# Side-chain edits in a minibinder for a Streptomyces TetR family protein

The target, a TetR family transcriptional regulator C-terminal domain-containing protein from Streptomyces: MSVEDLVKATGVKPGSLYSAVNTAIENAAEDDEAAAVVRGHLARLERCMTHALENAARRGRVRASLDCSGSAKLLVATCQGLMVVGKADPDEKLLRAIVDNAFLALV

The starting binder, 64 residues long: SLFGPRPKIRRMILKKFKNLLKDDKNDPESEIALSEAVFILLKSFFGDTDDDDIDWEEFFEEEE

Predicted structure:
């Protein structure tokens, strides 16, 4: 199974997830089907991140007691927030602080 | 605005995950490494069509 096959299995095309999320947010009040598609894509990213964090914990790269599922949810939300904040205020020092602290919380 | 610090932030996030998931390829029973799945999903997330001037393959081939 190639890397592209996994992208197809997750329902996400390269270069389009952020655009799809923004479009669905704008249409969510009017289109339950679009909202469900967005939730599905975010859930798949969250699940992959959860498993990746569990592997990292087994290898000692994050703390062994980490709530991997909760941390994955937080990381996905942080990624969305960075895109919003970076568009509104492209202050690199601010964005770097957010990224650094999000990852420090995992150890 | 779309070309401000977003490319640097995307690269920094991807490097953080690459470092976090280093050596994940040593799981011989996975059909695909979870680190690769996370990287692809994050590249899709941060690689909006408005930023297609970015060579994502070059970013990942930069030395550590």
């Amino acid at each position: 199974m190639s890397v592209e096959d996994l992208v197809k299995a997750t329902g996400v095309k390269p270069g389009s997830l952020y655009s799809a999320v923004n479009t669905a947010i704008e249409n969510a009040a009017e289109d339950d089907e679009a909202a469900a598609v967005v939730r599905g894509h975010l859930a798949r990213l969250e699940r992959c991140m959860t498993h990746a964090l569990e592997n990292a914990a087994r290898r000692g790269r994050v703390r062994a007691s980490l709530d991997c599922s909760g941390s994955a949810k937080l990381l996905v939300a942080t990624c969305q927030g960075l895109m919003v904040v970076g568009k509104a205020d492209p202050d690199e020092k601010l964005l770097r602080a957010i990224v650094d602290n999000a990852f420090l919380a995992l150890v | 605005s779309l070309f401000g610090p977003r490319p640097k932030i995307r690269r920094m996030i991807l490097k953080k995950f690459k470092n976090l998931l280093k050596d994940d390829k040593n799981d011989p029973e996975s059909e695909i490494a979870l680190s690769e799945a996370v990287f692809i999903l994050l590249k899709s997330f941060f690689g909006d069509t408005d930023d297609d001037d970015i060579d994502w393959e070059e970013f990942f081939e930069e030395e550590e």

The site is largely helical and hydrophobic. The binder's first helix lies against target Leu82, Leu95, Val99 and Phe103, ending near target Arg59 and Arg61. Its second helix runs past target Cys48 toward Leu17, Cys79 and Met83. All structures and outcomes here are computed, not measured. Each variant is compared with the parent, the best design up to that point.

Variant 1. Once p.Pro7Lys/p.Lys8Leu is introduced, the predicted interaction strengthens, and both edits are kept. Binder position 7 has no steady contact either way. Leu8 gives up the lysine's salt bridge but still rests against target Glu92, and binder Ser44 gains backbone hydrogen bonds to target Ser16 and Leu17. Removing proline may steady the first helix, though neither edit is tested alone.

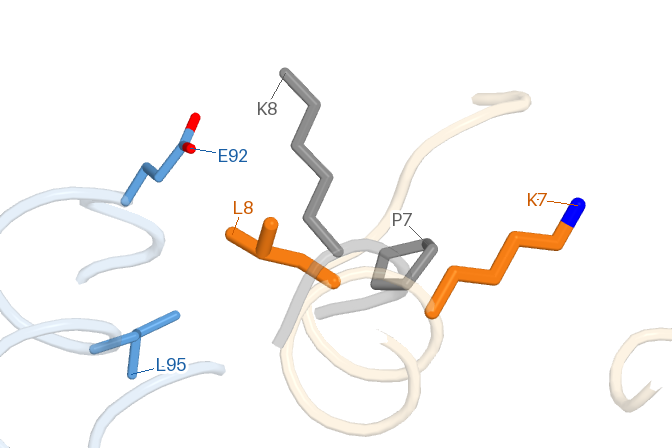
Binder p.Pro7Lys/p.Lys8Leu near target Glu92 and Leu95, with old side chains gray, new ones orange and target residues blue. Throughout, dashed lines are the polar contacts of just the one model drawn; the discussion ignores those that don't recur across predictions.

Variant 2. For p.Asp24Met/p.Ile40Ala, the model expects binding to rise, and this becomes the parent. Binder position 24 trades contact with target Arg59 for packing on Ala56 and Arg61, which suits a flexible nonpolar chain. Binder Asp27 gains a salt bridge to that Arg59. In the second helix, Ala40 only grazes target Leu45, whereas isoleucine touched it and Thr10.

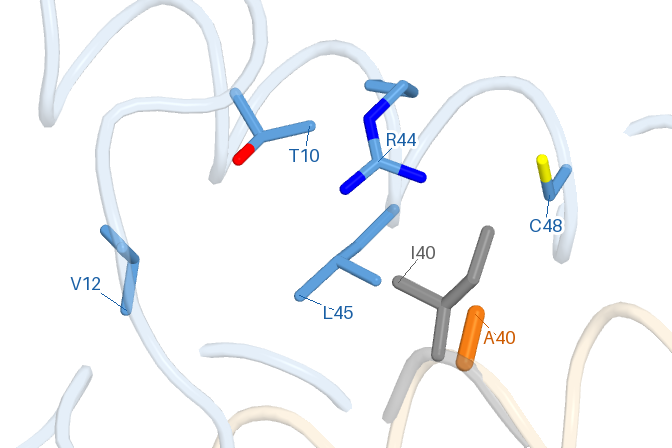
Binder p.Ile40Ala near target Thr10 and Leu45.

Variant 3. In terms of binding, p.Ile9Met presumably makes the binder far inferior to the parent. Ile9, in the first helix, packs against target Leu82 and Leu95; with methionine, no reliable arrangement of the complex emerges. Both side chains are hydrophobic, so isoleucine's compact, branched shape probably matters. It stays.

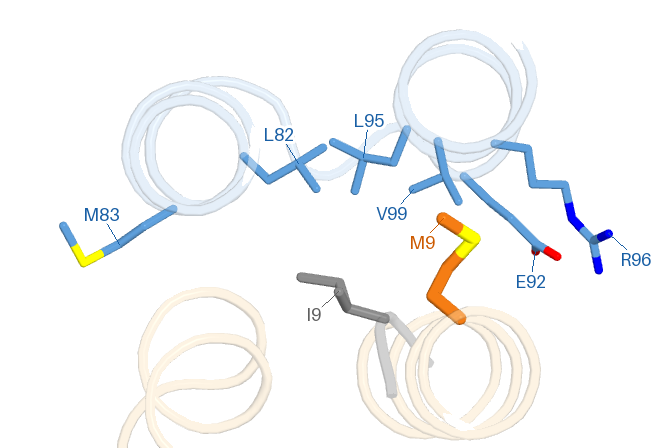
Binder p.Ile9Met among target Leu82, Met83 and Leu95.

Variant 4. The predicted verdict on p.Leu34Trp/p.Leu41Trp is much worsened binding, and the pair is dropped. In the parent's second helix, Leu34 meets target Ala52, and Leu41 meets target Val76 and Cys79. The variant cannot be placed with confidence, perhaps because one or both large rings lack room.

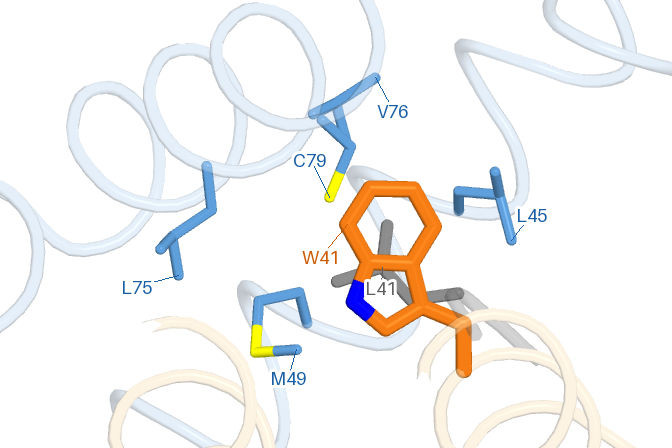
Binder p.Leu41Trp, overlaid on the parent's pose, near target Val76 and Cys79.

Variant 5. With p.Leu8Ile/p.Ala40Tyr, the modelled interaction weakens, so the parent stands. Binder Ile8 retains the contact with target Glu92. Tyr40 spreads across target Val12, Leu17, His41, Arg44, Leu45 and Cys48, hydrogen-bonding to the arginine. However, the binder shifts, and its Lys43 and Ser44 lose backbone bonds to target Gly15, Ser16 and Leu17. The ring's new contacts may come at their expense.

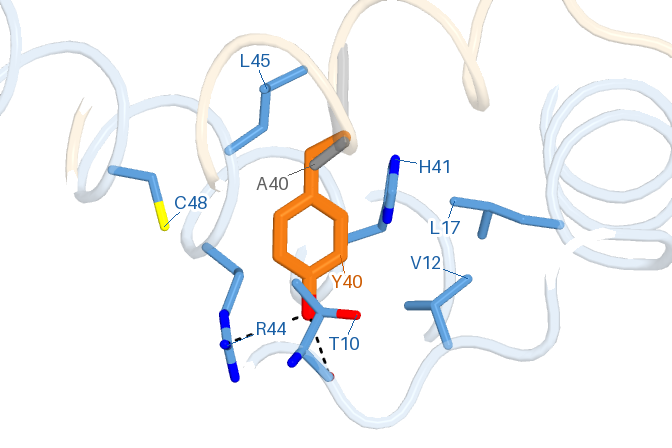
Binder p.Ala40Tyr near target Leu17, Arg44 and Leu45, with the parent overlaid on the new pose.

Variant 6. For p.Lys43Asp/p.Phe45Gln, binding is expected to fall sharply, and the variant is discarded. Binder Phe45 sits against target Leu17, Val76, Cys79 and Gln80, while polar glutamine finds no lasting partner. The binder moves, with Asp43 hydrogen-bonding to the backbone of target Gly15, Leu17 and Tyr18. Losing the aromatic ring is the likelier cause.

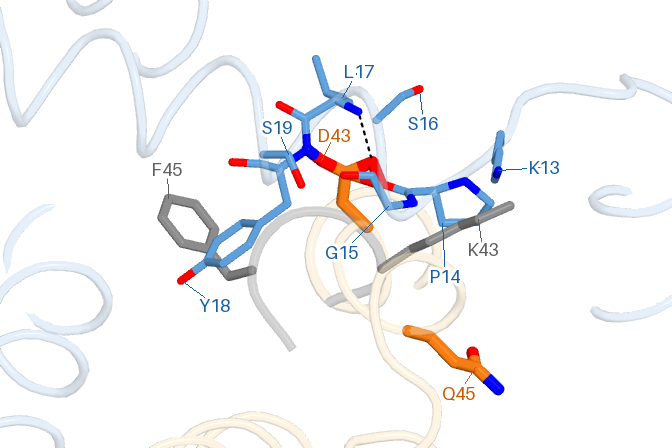
Binder p.Lys43Asp/p.Phe45Gln near target Pro14 to Tyr18, with the parent overlaid on the new pose.

Variant 7. As a binder, p.Asp27Ser/p.Phe45His is presumably much inferior to the parent, which remains. No trustworthy pose is found. Serine cannot form the salt bridge from binder loop residue Asp27 to target Arg59, and histidine is a smaller, more polar ring for Phe45's mostly nonpolar surroundings. Either could be responsible.

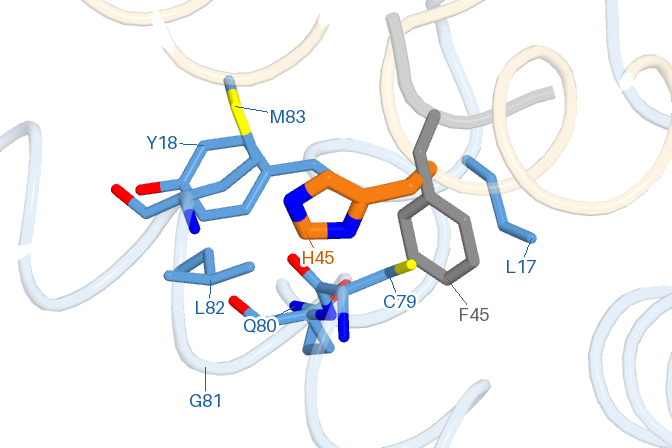
Binder p.Phe45His, overlaid on the parent's pose, near target Leu17, Cys79 and Gln80.

Variant 8. The computed verdict for p.Arg6Phe/p.Ser44Val is greatly worsened binding; neither edit is kept. Binder Phe6 touches target Met83 but loses arginine's hydrogen bond to the target Gly15 backbone. Val44 packs on target Leu17 and Leu45, without serine's bond to His41 or its backbone bonds to Gly15, Ser16 and Leu17. Hydrophobic contact seems a poor substitute for this polar network.

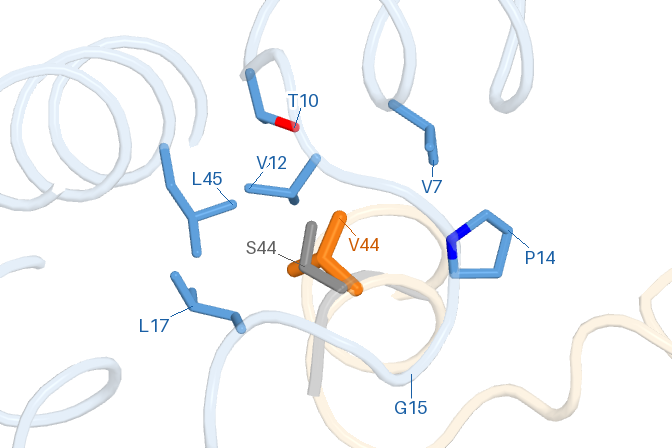
Binder p.Ser44Val near target Gly15, Leu17 and Leu45.

Variant 9. Once p.Ile13Met is introduced, the predicted interaction strengthens, giving a new parent. Methionine keeps this first-helix position's contacts with target Val99 and Phe103 and also reaches Leu82. Nearby, binder Ile9 picks up target Met83, and binder Phe17 regains target Leu75. A longer, flexible chain apparently fills this hollow better, although the same swap is unfavorable at position 9.

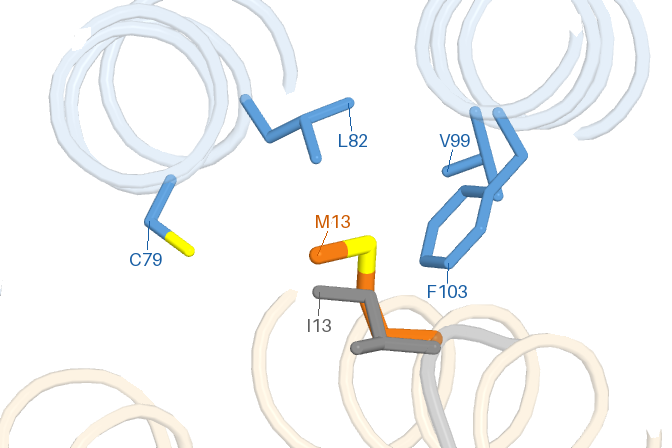
Binder p.Ile13Met among target Leu82, Val99 and Phe103.

Variant 10. For p.Asn26Asp/p.Ala33Asp, the model expects a steep fall in binding, and the parent is retained. Binder loop position 26 loses its faint contact with target Arg61. Asp33 still touches target Ala52 and adds a hydrogen bond to Asn55, but the pose changes. A charge against that nonpolar alanine may be costly.

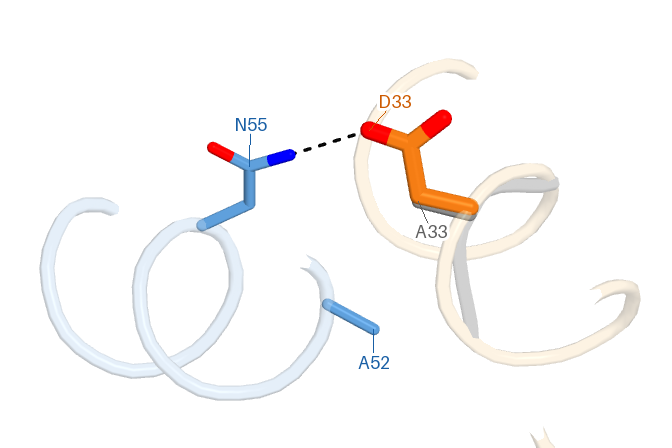
Binder p.Ala33Asp beside target Ala52 and Asn55.

Variant 11. In binding, p.Asn26Trp/p.Phe45Pro presumably falls far below the parent, and is set aside. Binder Trp26 makes no steady contact. Pro45 touches only target His41, abandoning phenylalanine's broad patch, and the displaced binder loses the bond from its Arg6 to target Gly15. Proline probably both vacates the pocket and distorts the second helix.

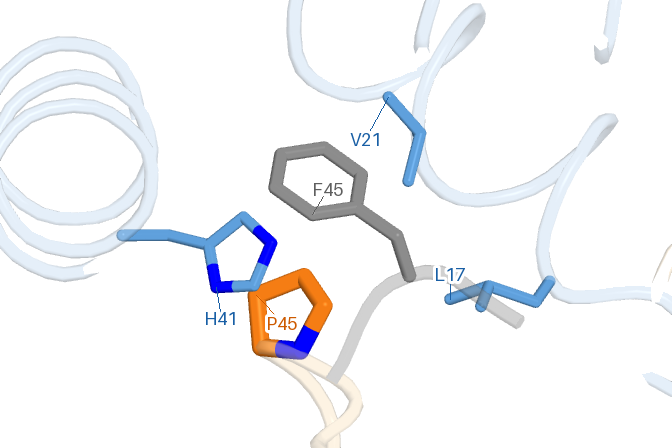
Binder p.Phe45Pro near target Leu17 and His41, with the parent overlaid on the new pose.

Variant 12. The predicted verdict on p.Phe17Arg/p.Asp23Ser is much worsened binding, so both edits go. The complex has no dependable pose. In the parent's first helix, Asp23 merely brushes target Arg61, whereas Phe17 nestles among target Met49, Leu75 and Phe103. Putting a charge in that oily pocket is the more plausible problem.

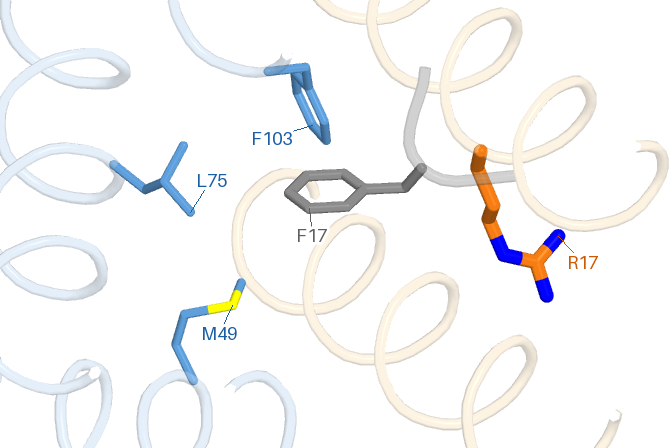
Binder p.Phe17Arg among target Met49, Leu75 and Phe103.

Variant 13. With p.Gly47Leu/p.Asp48Asn, the modelled interaction weakens greatly, and the parent stays. These binder loop residues only skim target Pro14, with Gly47 also near Gly15, so contacts do little to explain why the variant has no credible placement. The turn after the second helix may need glycine's backbone freedom.

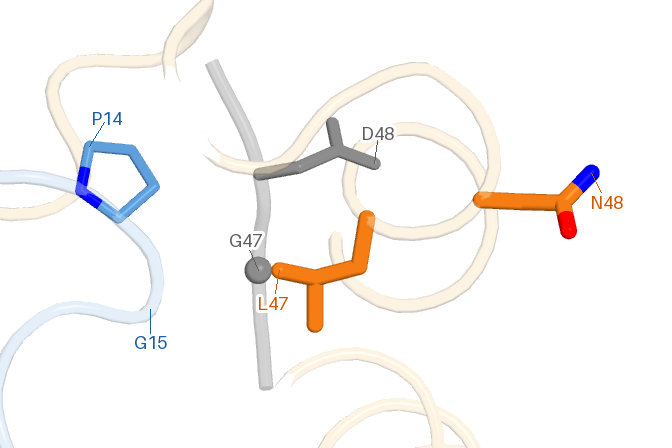
Binder p.Gly47Leu/p.Asp48Asn, overlaid on the parent's pose, near target Pro14 and Gly15.

Variant 14. For p.Glu29Met, binding is expected to fall a long way, and glutamate is retained. Binder Glu29, early in the second helix, forms a salt bridge with target Arg59; methionine holds no contact. The binder shifts, and even its distant Arg6 loses target Gly15. This lone edit suggests the charge pair helps position the whole binder.

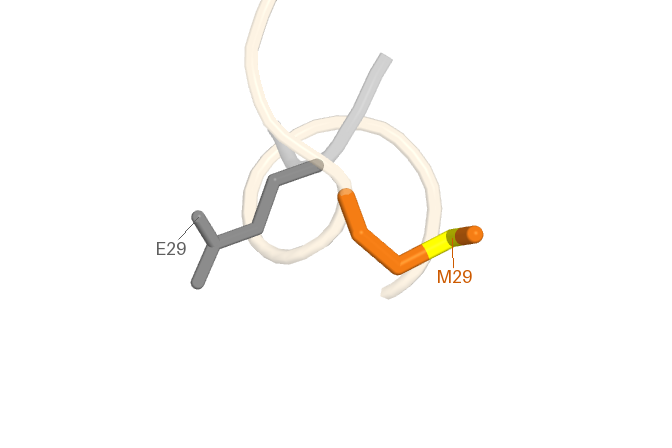
Binder p.Glu29Met, with the parent overlaid on the new pose and no target residue close enough to draw.

Variant 15. In terms of binding, p.Met24Ala/p.Ser30Lys presumably leaves the binder inferior to the parent, and is not kept. Binder Ala24 loses methionine's packing on target Ala56 and Arg61. Lys30 replaces a lightly touching serine and brings positive charge next to target Arg59. Lost packing and repulsion could both contribute.

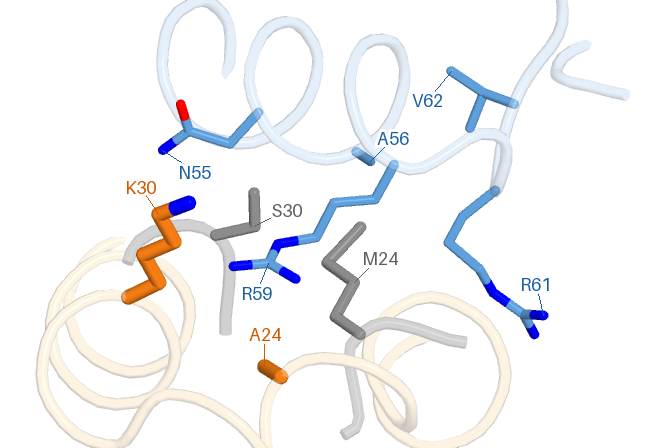
Binder p.Met24Ala/p.Ser30Lys near target Ala56, Arg59 and Arg61.

Variant 16. The computed verdict for p.Ile9Ala/p.Lys43Asp is greatly worsened binding, leaving the parent in place. Binder Ile9 spans target Leu82, Met83 and Leu95, but alanine reaches only Leu82. In the altered pose, binder Asp43 lacks the lysine's contacts with target Pro14 and Gly15. An underfilled pocket at position 9 could explain the movement.

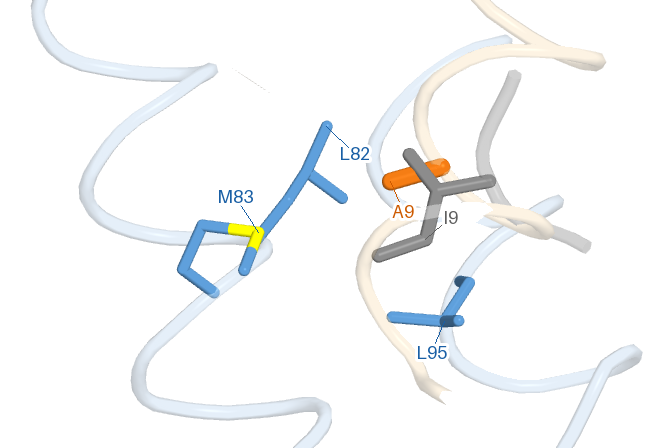
Binder p.Ile9Ala near target Leu82, Met83 and Leu95.

Variant 17. Once p.Asp23Gln/p.Lys43Asp is introduced, the predicted interaction strengthens, and both edits are kept. Binder Gln23, longer than aspartate, hydrogen-bonds to the backbone of target Arg61, and binder Lys25 gains a backbone bond to that residue. Asp43 preserves the lysine's contacts with target Pro14 and Gly15. Its tolerance here points to the accompanying edits as the trouble in variants 6 and 16.

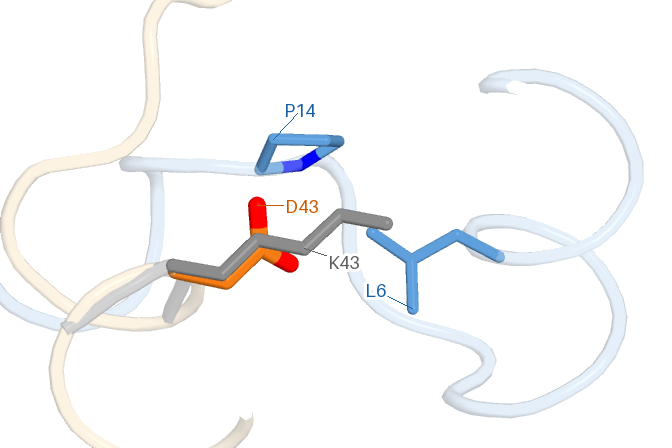
Binder p.Lys43Asp near target Leu6 and Pro14.

Variant 17 is the best design overall, predicted to bind far better than the start, with a confidently modelled interface. It carries p.Pro7Lys/p.Lys8Leu/p.Ile13Met/p.Asp23Gln/p.Asp24Met/p.Ile40Ala/p.Lys43Asp.

Its sequence: SLFGPRKLIRRMMLKKFKNLLKQMKNDPESEIALSEAVFALLDSFFGDTDDDDIDWEEFFEEEE

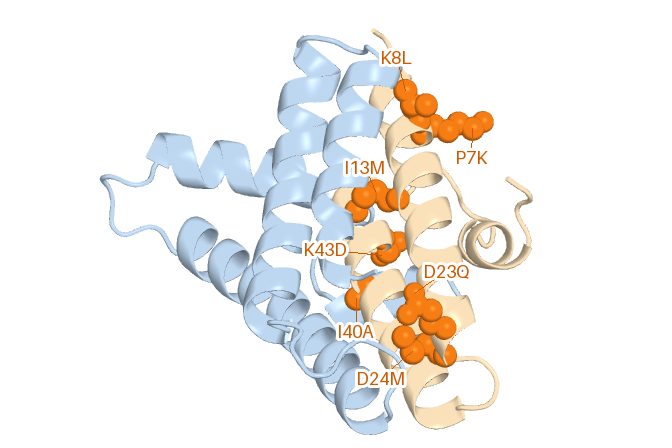
The final complex, with the target pale blue, the binder pale orange and side chains that differ from the start as orange spheres.

The predictions favor a closely fitted hydrophobic core. On the binder's first helix, that means branched Ile9 against target Leu82, Met83 and Leu95, flexible Met13 against target Val99 and Phe103, and aromatic Phe17 by target Met49 and Leu75. On the second, Leu41 and Phe45 cover target Val76 and Cys79.

At one edge, the predictions favor acidic binder residues facing target Arg59, at position 29 and probably 27, with Gln23 and Met24 beside target Arg61. At the other, they favor binder Arg6, a small residue at 40, Ser44 and Gly47, preserving hydrogen bonds to the backbone of target Gly15 to Leu17.

They disfavor polar replacements in the core, resizing binder position 9, bulky rings at 34, 40 or 41, and positive charge near target Arg59. Only the edits at binder positions 9, 13 and 29 are tested alone, so the other preferences are more tentative.